User: The target is a PilZ domain-containing protein from Pseudomonadaceae.

Target sequence: MRRFLRHPSDMPVELVQRKHAFLPRQRLNNISLGGVACNSSKGFRKGTAVELRIPLLGEQARYPGVVAWCRKQQEDSYLVGIAFIDEDTLFRARMVEQVCQIEHYRHQREQELGTVLEVETVAREWIALHAAEFPSTQIH

Starting minibinder: QSALEKAFKRAKKLMKDAQELIEELEKQSNEESKEFAKIFKIVLKLNFKDWLKYMYKKEKKEEEQQ

In silico complex, binder last:
């Protein structure tokens, strides 16, 4: 769990199974590099080929991977961990996930304060709060 | 090519891919997309050094195993 960034539950995300894809089953080594965890109304078997999509960031925000684990939360509610097809895809996806987490944090702070906040100030604040918890993207 | 040159080329490719996403977001007419672009630029700056360090270590390890 420490190596999987959890996608904010209030931001749209799509997890699309790649049908008819024939994938080698020996790609589990990428799980140790971490990934992204997201909520899904649908369960997936470990090893299922999937594509993580973040629609708010446009049609090119698509990150192919495999289901590393899937945990049932409630009826029709699952938390799905995604490992990506290679390291470059992992880095692209983690960067985009940080963007999503900062935007989520901005919304929380604006609601608490009742005012519009400048994006750069909020982003630097978020990063400062998480720097002690995340010494490096590779370590986590 | 040296391990540093290979690592730098790989890290620059990831930076270019991120920049293309940023540019697409900036072209959108809605303010939400423009805010995402601003955040993305900050995140990109913060990740580049860590990516370069990681990629350099990996390229150096492969070079030593030849």
């Amino acid at each position: 769990m420490r190596r999987f960034l959890r996608h904010p539950s209030d931001m749209p995300v799509e997890l699309v199974q790649r049908k008819h894809a024939f994938l080698p089953r020996q790609r589990l080594n990428n799980i140790s590099l971490g990934g992204v965890a997201c909520n899904s109304s649908k369960g997936f078997r470990k090893g299922t080929a999937v594509e993580l999509r973040i629609p708010l960031l446009g049609e090119q925000a698509r990150y192919p991977g495999v289901v590393a684990w899937c945990r049932k939360q409630q009826e029709d509610s699952y938390l799905v961990g995604i490992a990506f097809i290679d390291e470059d895809t992992l880095f692209r996806a983690r960067m985009v996930e940080q963007v999503c987490q900062i935007e989520h944090y901005r919304h929380q702070r604006e609601q608490e304060l009742g005012t519009v906040l400048e994006v750069e100030t909020v982003a630097r604040e978020w990063i400062a709060l998480h720097a002690a918890e995340f010494p490096s993207t590779q370590i986590h | 090519q040296s391990a540093l040159e290979k690592a730098f080329k790989r890290a620059k490719k990831l930076m270019k891919d991120a920049q293309e996403l940023i540019e697409e977001l900036e072209k959108q007419s809605n303010e939400e997309s423009k805010e995402f672009a601003k955040i993305f630029k900050i995140v990109l700056k913060l990740n580049f050094k860590d990516w370069l360090k990681y990629m350099y270590k990996k390229e150096k390890k492969e070079e030593e195993q030849q």

Advisor: All structures and outcomes here are computed predictions, not experimental measurements.

User: What does K13→D/K38→P/Y54→S do to the starting binder?

Advisor: It ranks about the same, so the start remains the reference. In helix 1, D13 removes a positive charge near the target's R92. In helix 2, P38 only grazes target V119, as the lysine does, while S54 stays against target F91 but loses the tyrosine's hydrogen bond to E87. Gains and losses may cancel.

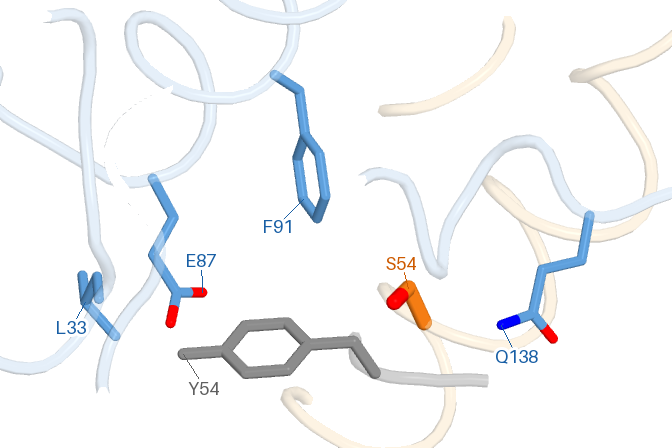
Y54→S near target E87 and F91, with the old side chain gray, the new one orange and target residues blue. Throughout, dashed lines are the polar contacts of just the one model drawn; the text goes by what most predictions agree on, which may be fewer bonds.

User: What about N30→S/F36→L/L44→F?

Advisor: Predicted affinity increases, and this variant becomes the reference. Position 30, in the binder's loop, has no lasting target contact either way. In helix 2, L36 keeps target L56, L57 and E103 but gives up M11 and V99, and F44 rests on M95 as the leucine does. Both positions stay hydrophobic, and the redistributed bulk may fit better, but no single substitution can take the credit.

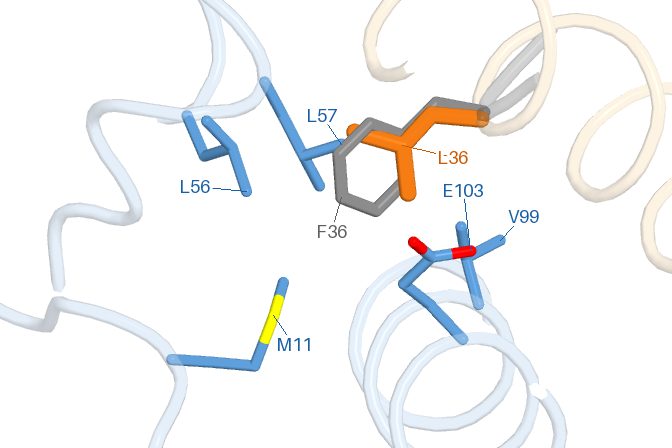
F36→L with target M11, L56, L57, V99 and E103.

User: And L21→K/V43→T/N47→R?

Advisor: This variant ranks worse and is not kept. K21, in helix 1, hydrogen-bonds to the backbone of target L57. In helix 2, T43 keeps target M95 but trades Q98 and V99 for I102, while R47 retains a hydrogen bond to Q98 and reaches I127, A131 and F134. Placing threonine's hydroxyl among hydrophobic side chains may cost more than the new contacts return.

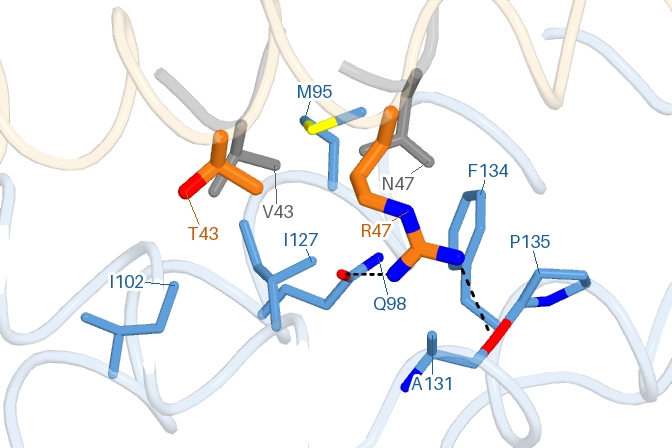
N47→R and V43→T with target M95, Q98, I102, I127 and F134.

User: How does E24→F/N47→Y fare?

Advisor: It comes out behind in the prediction, so the reference stands. F24 gives helix 1 a new contact with target L57 and G58. Y47 lies against target Q98 and F134, but the asparagine's hydrogen bonds to Q98 and S136 disappear, as does binder V43's contact with Q98. In this reference, the added rings apparently do not make up for those losses.

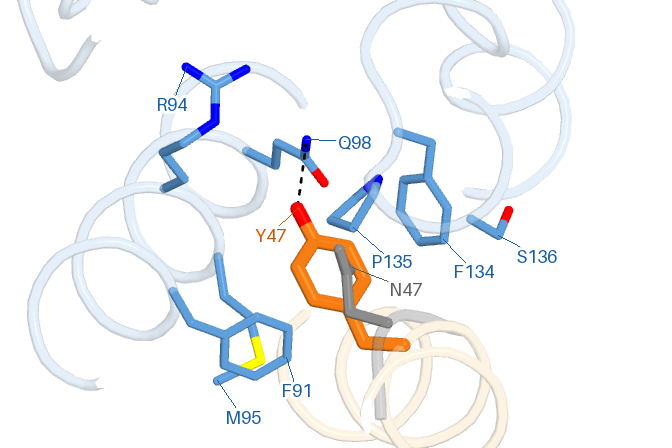
N47→Y with target M95, Q98, F134 and S136.

User: What happens with E32→D/L36→V/F40→S, all in helix 2?

Advisor: Predicted affinity is lower, and the variant is dropped. Each side chain shrinks. D32 loses target L56 while remaining near the like-charged E103, and V36 reaches only L56. F40 covers target M95, V96 and V99, whereas serine merely brushes L57 and V99. Leaving this hydrophobic surface less well covered is the likely cost.

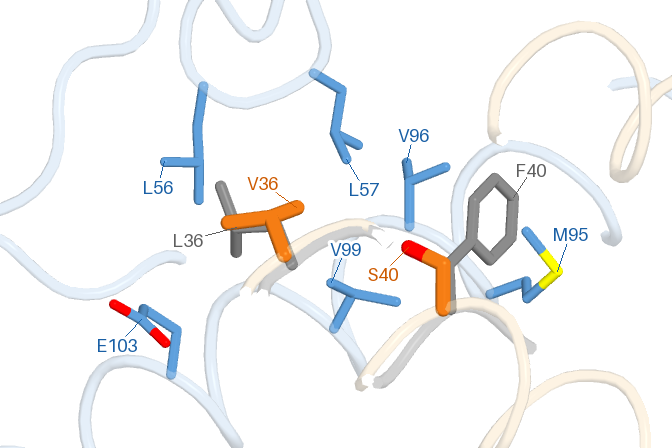
L36→V and F40→S with target L56, L57, M95, V96 and V99.

User: And D17→Y/I39→H/F40→Y?

Advisor: The variant ranks far worse and is discarded. In helix 1, Y17 leans on target R92 but cannot form the aspartate's salt bridge. In helix 2, H39 loses target I102, and Y40 keeps the phenylalanine's partners while bringing a hydroxyl to them. The lost charge pair and the polar groups near target V99 could each contribute.

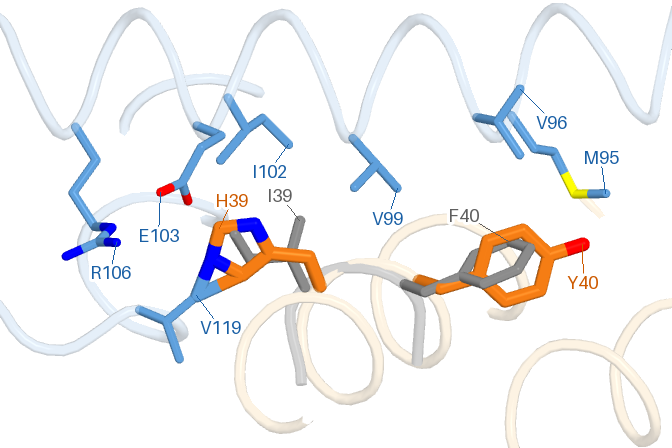
I39→H and F40→Y with target M95, V96, V99 and I102.

User: What does L21→F/L25→V/Y54→I give?

Advisor: A much poorer predicted binder, so the reference is unchanged. In helix 1, F21 settles against target L57, Q60, A61 and V96, which leucine only skims, and V25 still meets L57. I54 exchanges the hydrogen bond to target E87 for a contact with S136. Serine at 54 also loses that bond without an overall penalty, so the contacts do not readily explain this drop.

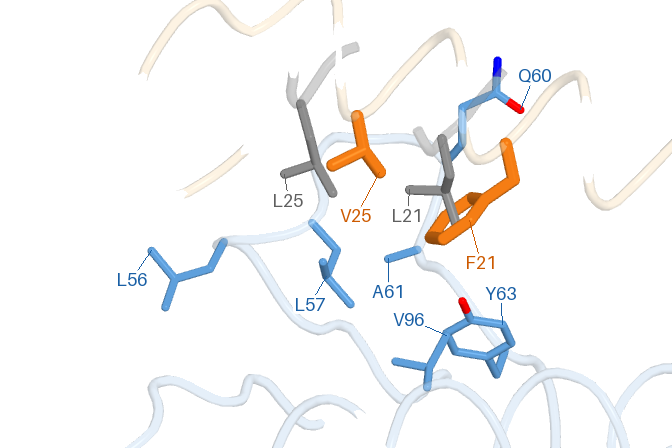
L21→F and L25→V with target L57, Q60, A61 and V96.

User: How about I39→F/F48→Y?

Advisor: Predicted affinity decreases sharply, and neither substitution is kept. F39 retains the isoleucine's partners, target V99, I102, E103 and V119, and adds R106, V122 and A123. Y48, further along helix 2, just grazes target F91. The ring at 39 may be too bulky to sit comfortably between the target's helices, although the pair is not separated. Touching more of the target need not mean fitting it better.

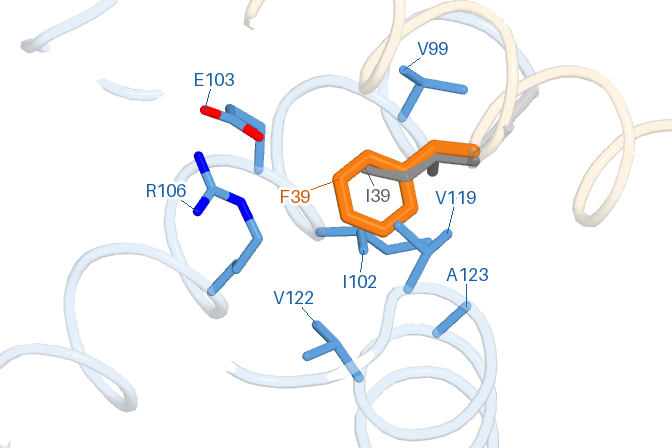
I39→F with target V99, I102, R106, V119, V122 and A123.

User: And L4→F/L14→I, in helix 1?

Advisor: This variant comes out ahead in the prediction and is the new reference. Position 4 makes no steady target contact with either residue. I14 stays on target F91 and exchanges R92 for D88. Elsewhere, binder F48 gains target F91, W51 gains E87 and Y54 gains I139. Isoleucine's branching may help the helices settle around F91, but an indirect effect of F4 is also possible.

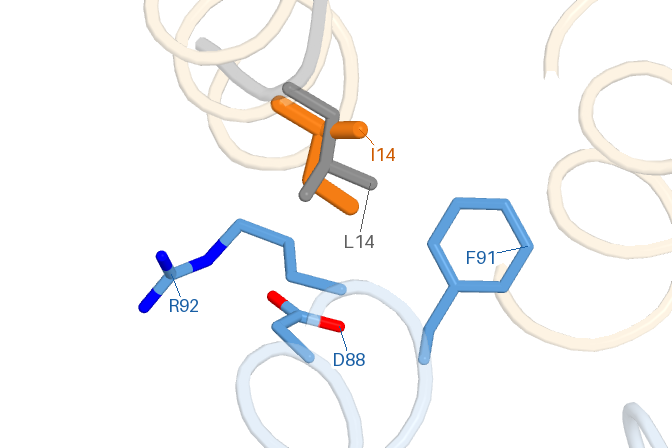
L14→I with target D88, F91 and R92.

User: What does I39→A/N47→L do?

Advisor: It ranks far worse and is set aside. A39 touches only target E103, abandoning V99, I102 and V119. N47, which in this reference lies against target F91, becomes a leucine facing Q98 and I127. The binder shifts on the target, and its E35 loses V119. Alanine is plausibly too small to anchor this part of helix 2.

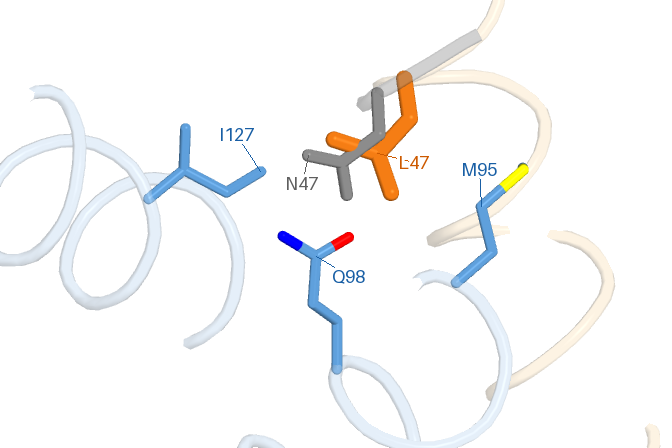
N47→L with target M95, Q98 and I127, the old binder overlaid on the new pose.

User: And D17→E/E20→Y/V43→L?

Advisor: Predicted affinity is much lower, so the reference stays. In helix 1, E17 preserves the salt bridge to target R92, and Y20 finds no steady partner. L43 leaves target M95, keeps Q98 and extends to V99, I102 and I127. Binder W51 and Y54 also stop resting against target E87, suggesting that the longer side chain at 43 may nudge helix 2 out of place.

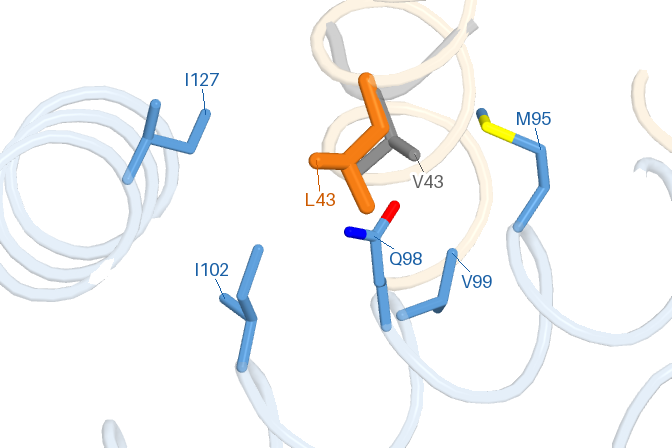
V43→L with target M95, Q98, V99, I102 and I127.

User: What about E35→R/I42→V, in helix 2?

Advisor: The ranking is essentially unchanged, and the reference is retained. R35 keeps target V119 and forms a salt bridge with E103, but also approaches the positive R106. V42 keeps target E120 and adds A123, while binder K45 comes near the like-charged R124. Attraction and repulsion may balance on this mixed-charge surface.

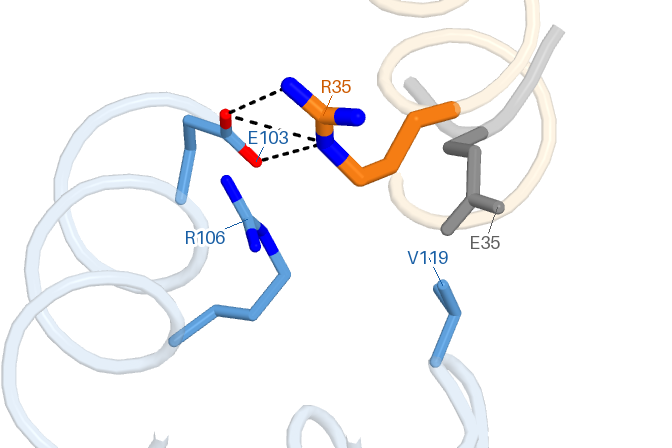
E35→R with target E103, R106 and V119.

User: How does R10→K/I14→N/Y54→T compare?

Advisor: It falls far behind in the prediction and is not adopted. In helix 1, R10 forms salt bridges with target E87 and D88, whereas lysine only brushes D88. N14 loses D88 and sets a polar amide against target F91. T54 has no lasting contact, and binder F48 and W51 lose F91 and E87, respectively. The whole cluster loosens, which probably explains the drop.

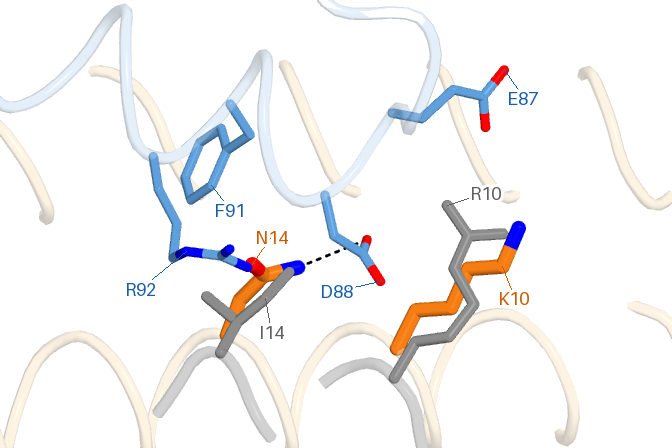
I14→N and R10→K with target E87, D88 and F91.

User: What does E24→F/N47→Y do on the current reference?

Advisor: This time it ranks about level, and it is not carried forward. F24 again meets target L57 and G58. Y47 leaves target F91 for M95, Q98 and S136 and hydrogen-bonds to the backbone of F134. Here N47 has no hydrogen bonds to the target to surrender, which may be why the same pair fares differently.

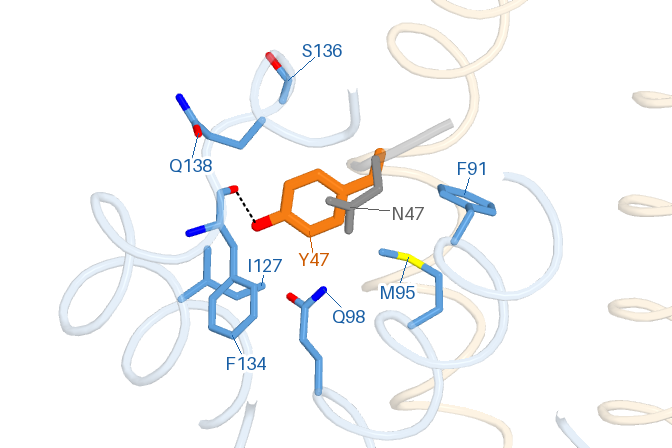
N47→Y with target F91, M95, Q98, F134 and S136.

User: And L25→Y/N47→E?

Advisor: The result is a far poorer predicted binder, leaving the reference in place. Y25 still meets target L57 and E47 still meets F91, so the contacts say little. One possibility is that a negative charge beside an aromatic ring, with no salt bridge, is costly to shield from water. The larger ring at 25 might also fit poorly.

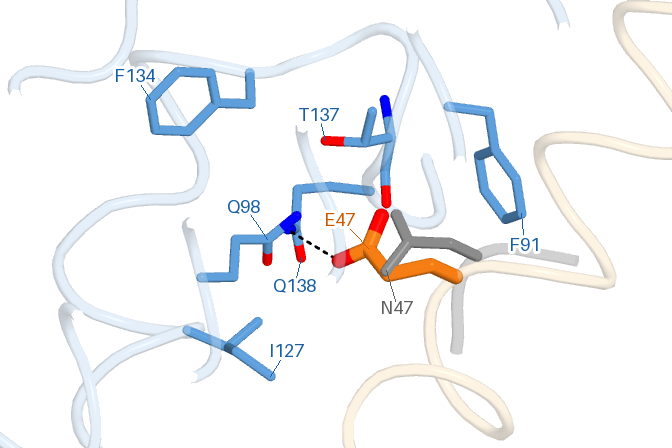
N47→E with target F91, Q98, I127 and F134.

User: What happens with D17→K/I42→R/K58→V?

Advisor: Predicted affinity drops steeply, and the variant is discarded. The binder adopts a different pose, with K17 paired to target D88 instead of R92, and R42 forming a salt bridge with E120. V58, in helix 2, loses the lysine's salt bridge to target E87 and lies by A131 and A132. Removing the original charge pairs may unseat the binder despite the new ones.

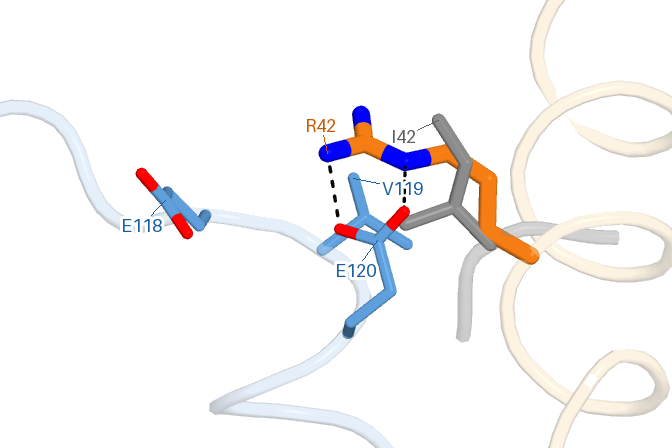
I42→R with target E118, V119 and E120, the old binder overlaid on the new pose.

User: And E20→D/I42→L?

Advisor: Predicted affinity holds about steady, so the reference is kept. D20 sits more firmly against target Q60 than the glutamate does, and L42 moves from target E120 to R124. Together with the valine variant, this suggests that position 42 tolerates different aliphatic shapes.

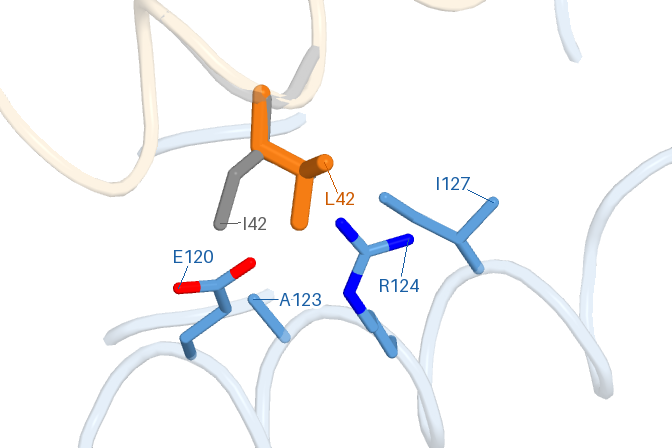
I42→L with target E120, A123, R124 and I127.

User: Which design is best overall?

Advisor: The one carrying L4→F/L14→I/N30→S/F36→L/L44→F. It ranks better than the start, and its interface is predicted with confidence.

Final sequence: QSAFEKAFKRAKKIMKDAQELIEELEKQSSEESKELAKIFKIVFKLNFKDWLKYMYKKEKKEEEQQ

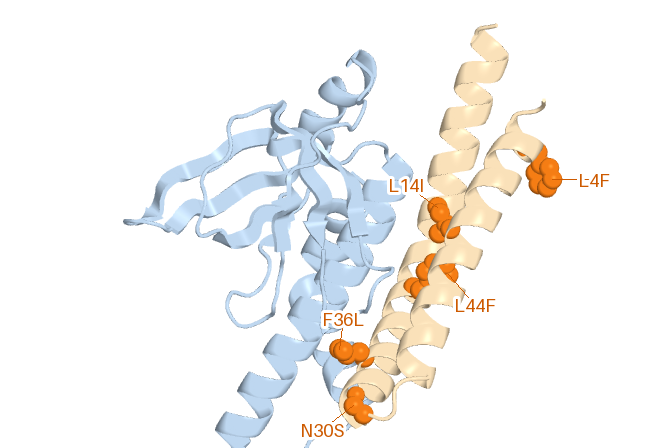
The final complex, with the target pale blue, the binder pale orange and side chains that differ from the start as orange spheres.

User: What does this target want from a binder?

Advisor: The predictions favor well-fitted hydrophobic side chains flanked by matching charges, though substitutions come in groups, so each preference is an inference. Along binder helix 2, they favor leucine at 36 against target L56 and L57, isoleucine at 39 against V99, I102 and V119, phenylalanine at 40 over V96 and V99, and a compact valine at 43 by M95 and Q98. Binder L25 also covers target L57.

Around target F91, they favor binder I14, F44, F48 and W51, with a small neutral asparagine at 47. The favored charge pairs are binder R10 with target E87 and D88, binder D17 with target R92, and binder K58 with target E87. Binder position 35 seems to tolerate either charge, and 42 several aliphatic residues.

The predictions argue against polar groups at binder positions 14, 39, 40 and 43, much larger or smaller residues at 39, extra length at 43, charge at 47 and loss of the flanking salt bridges.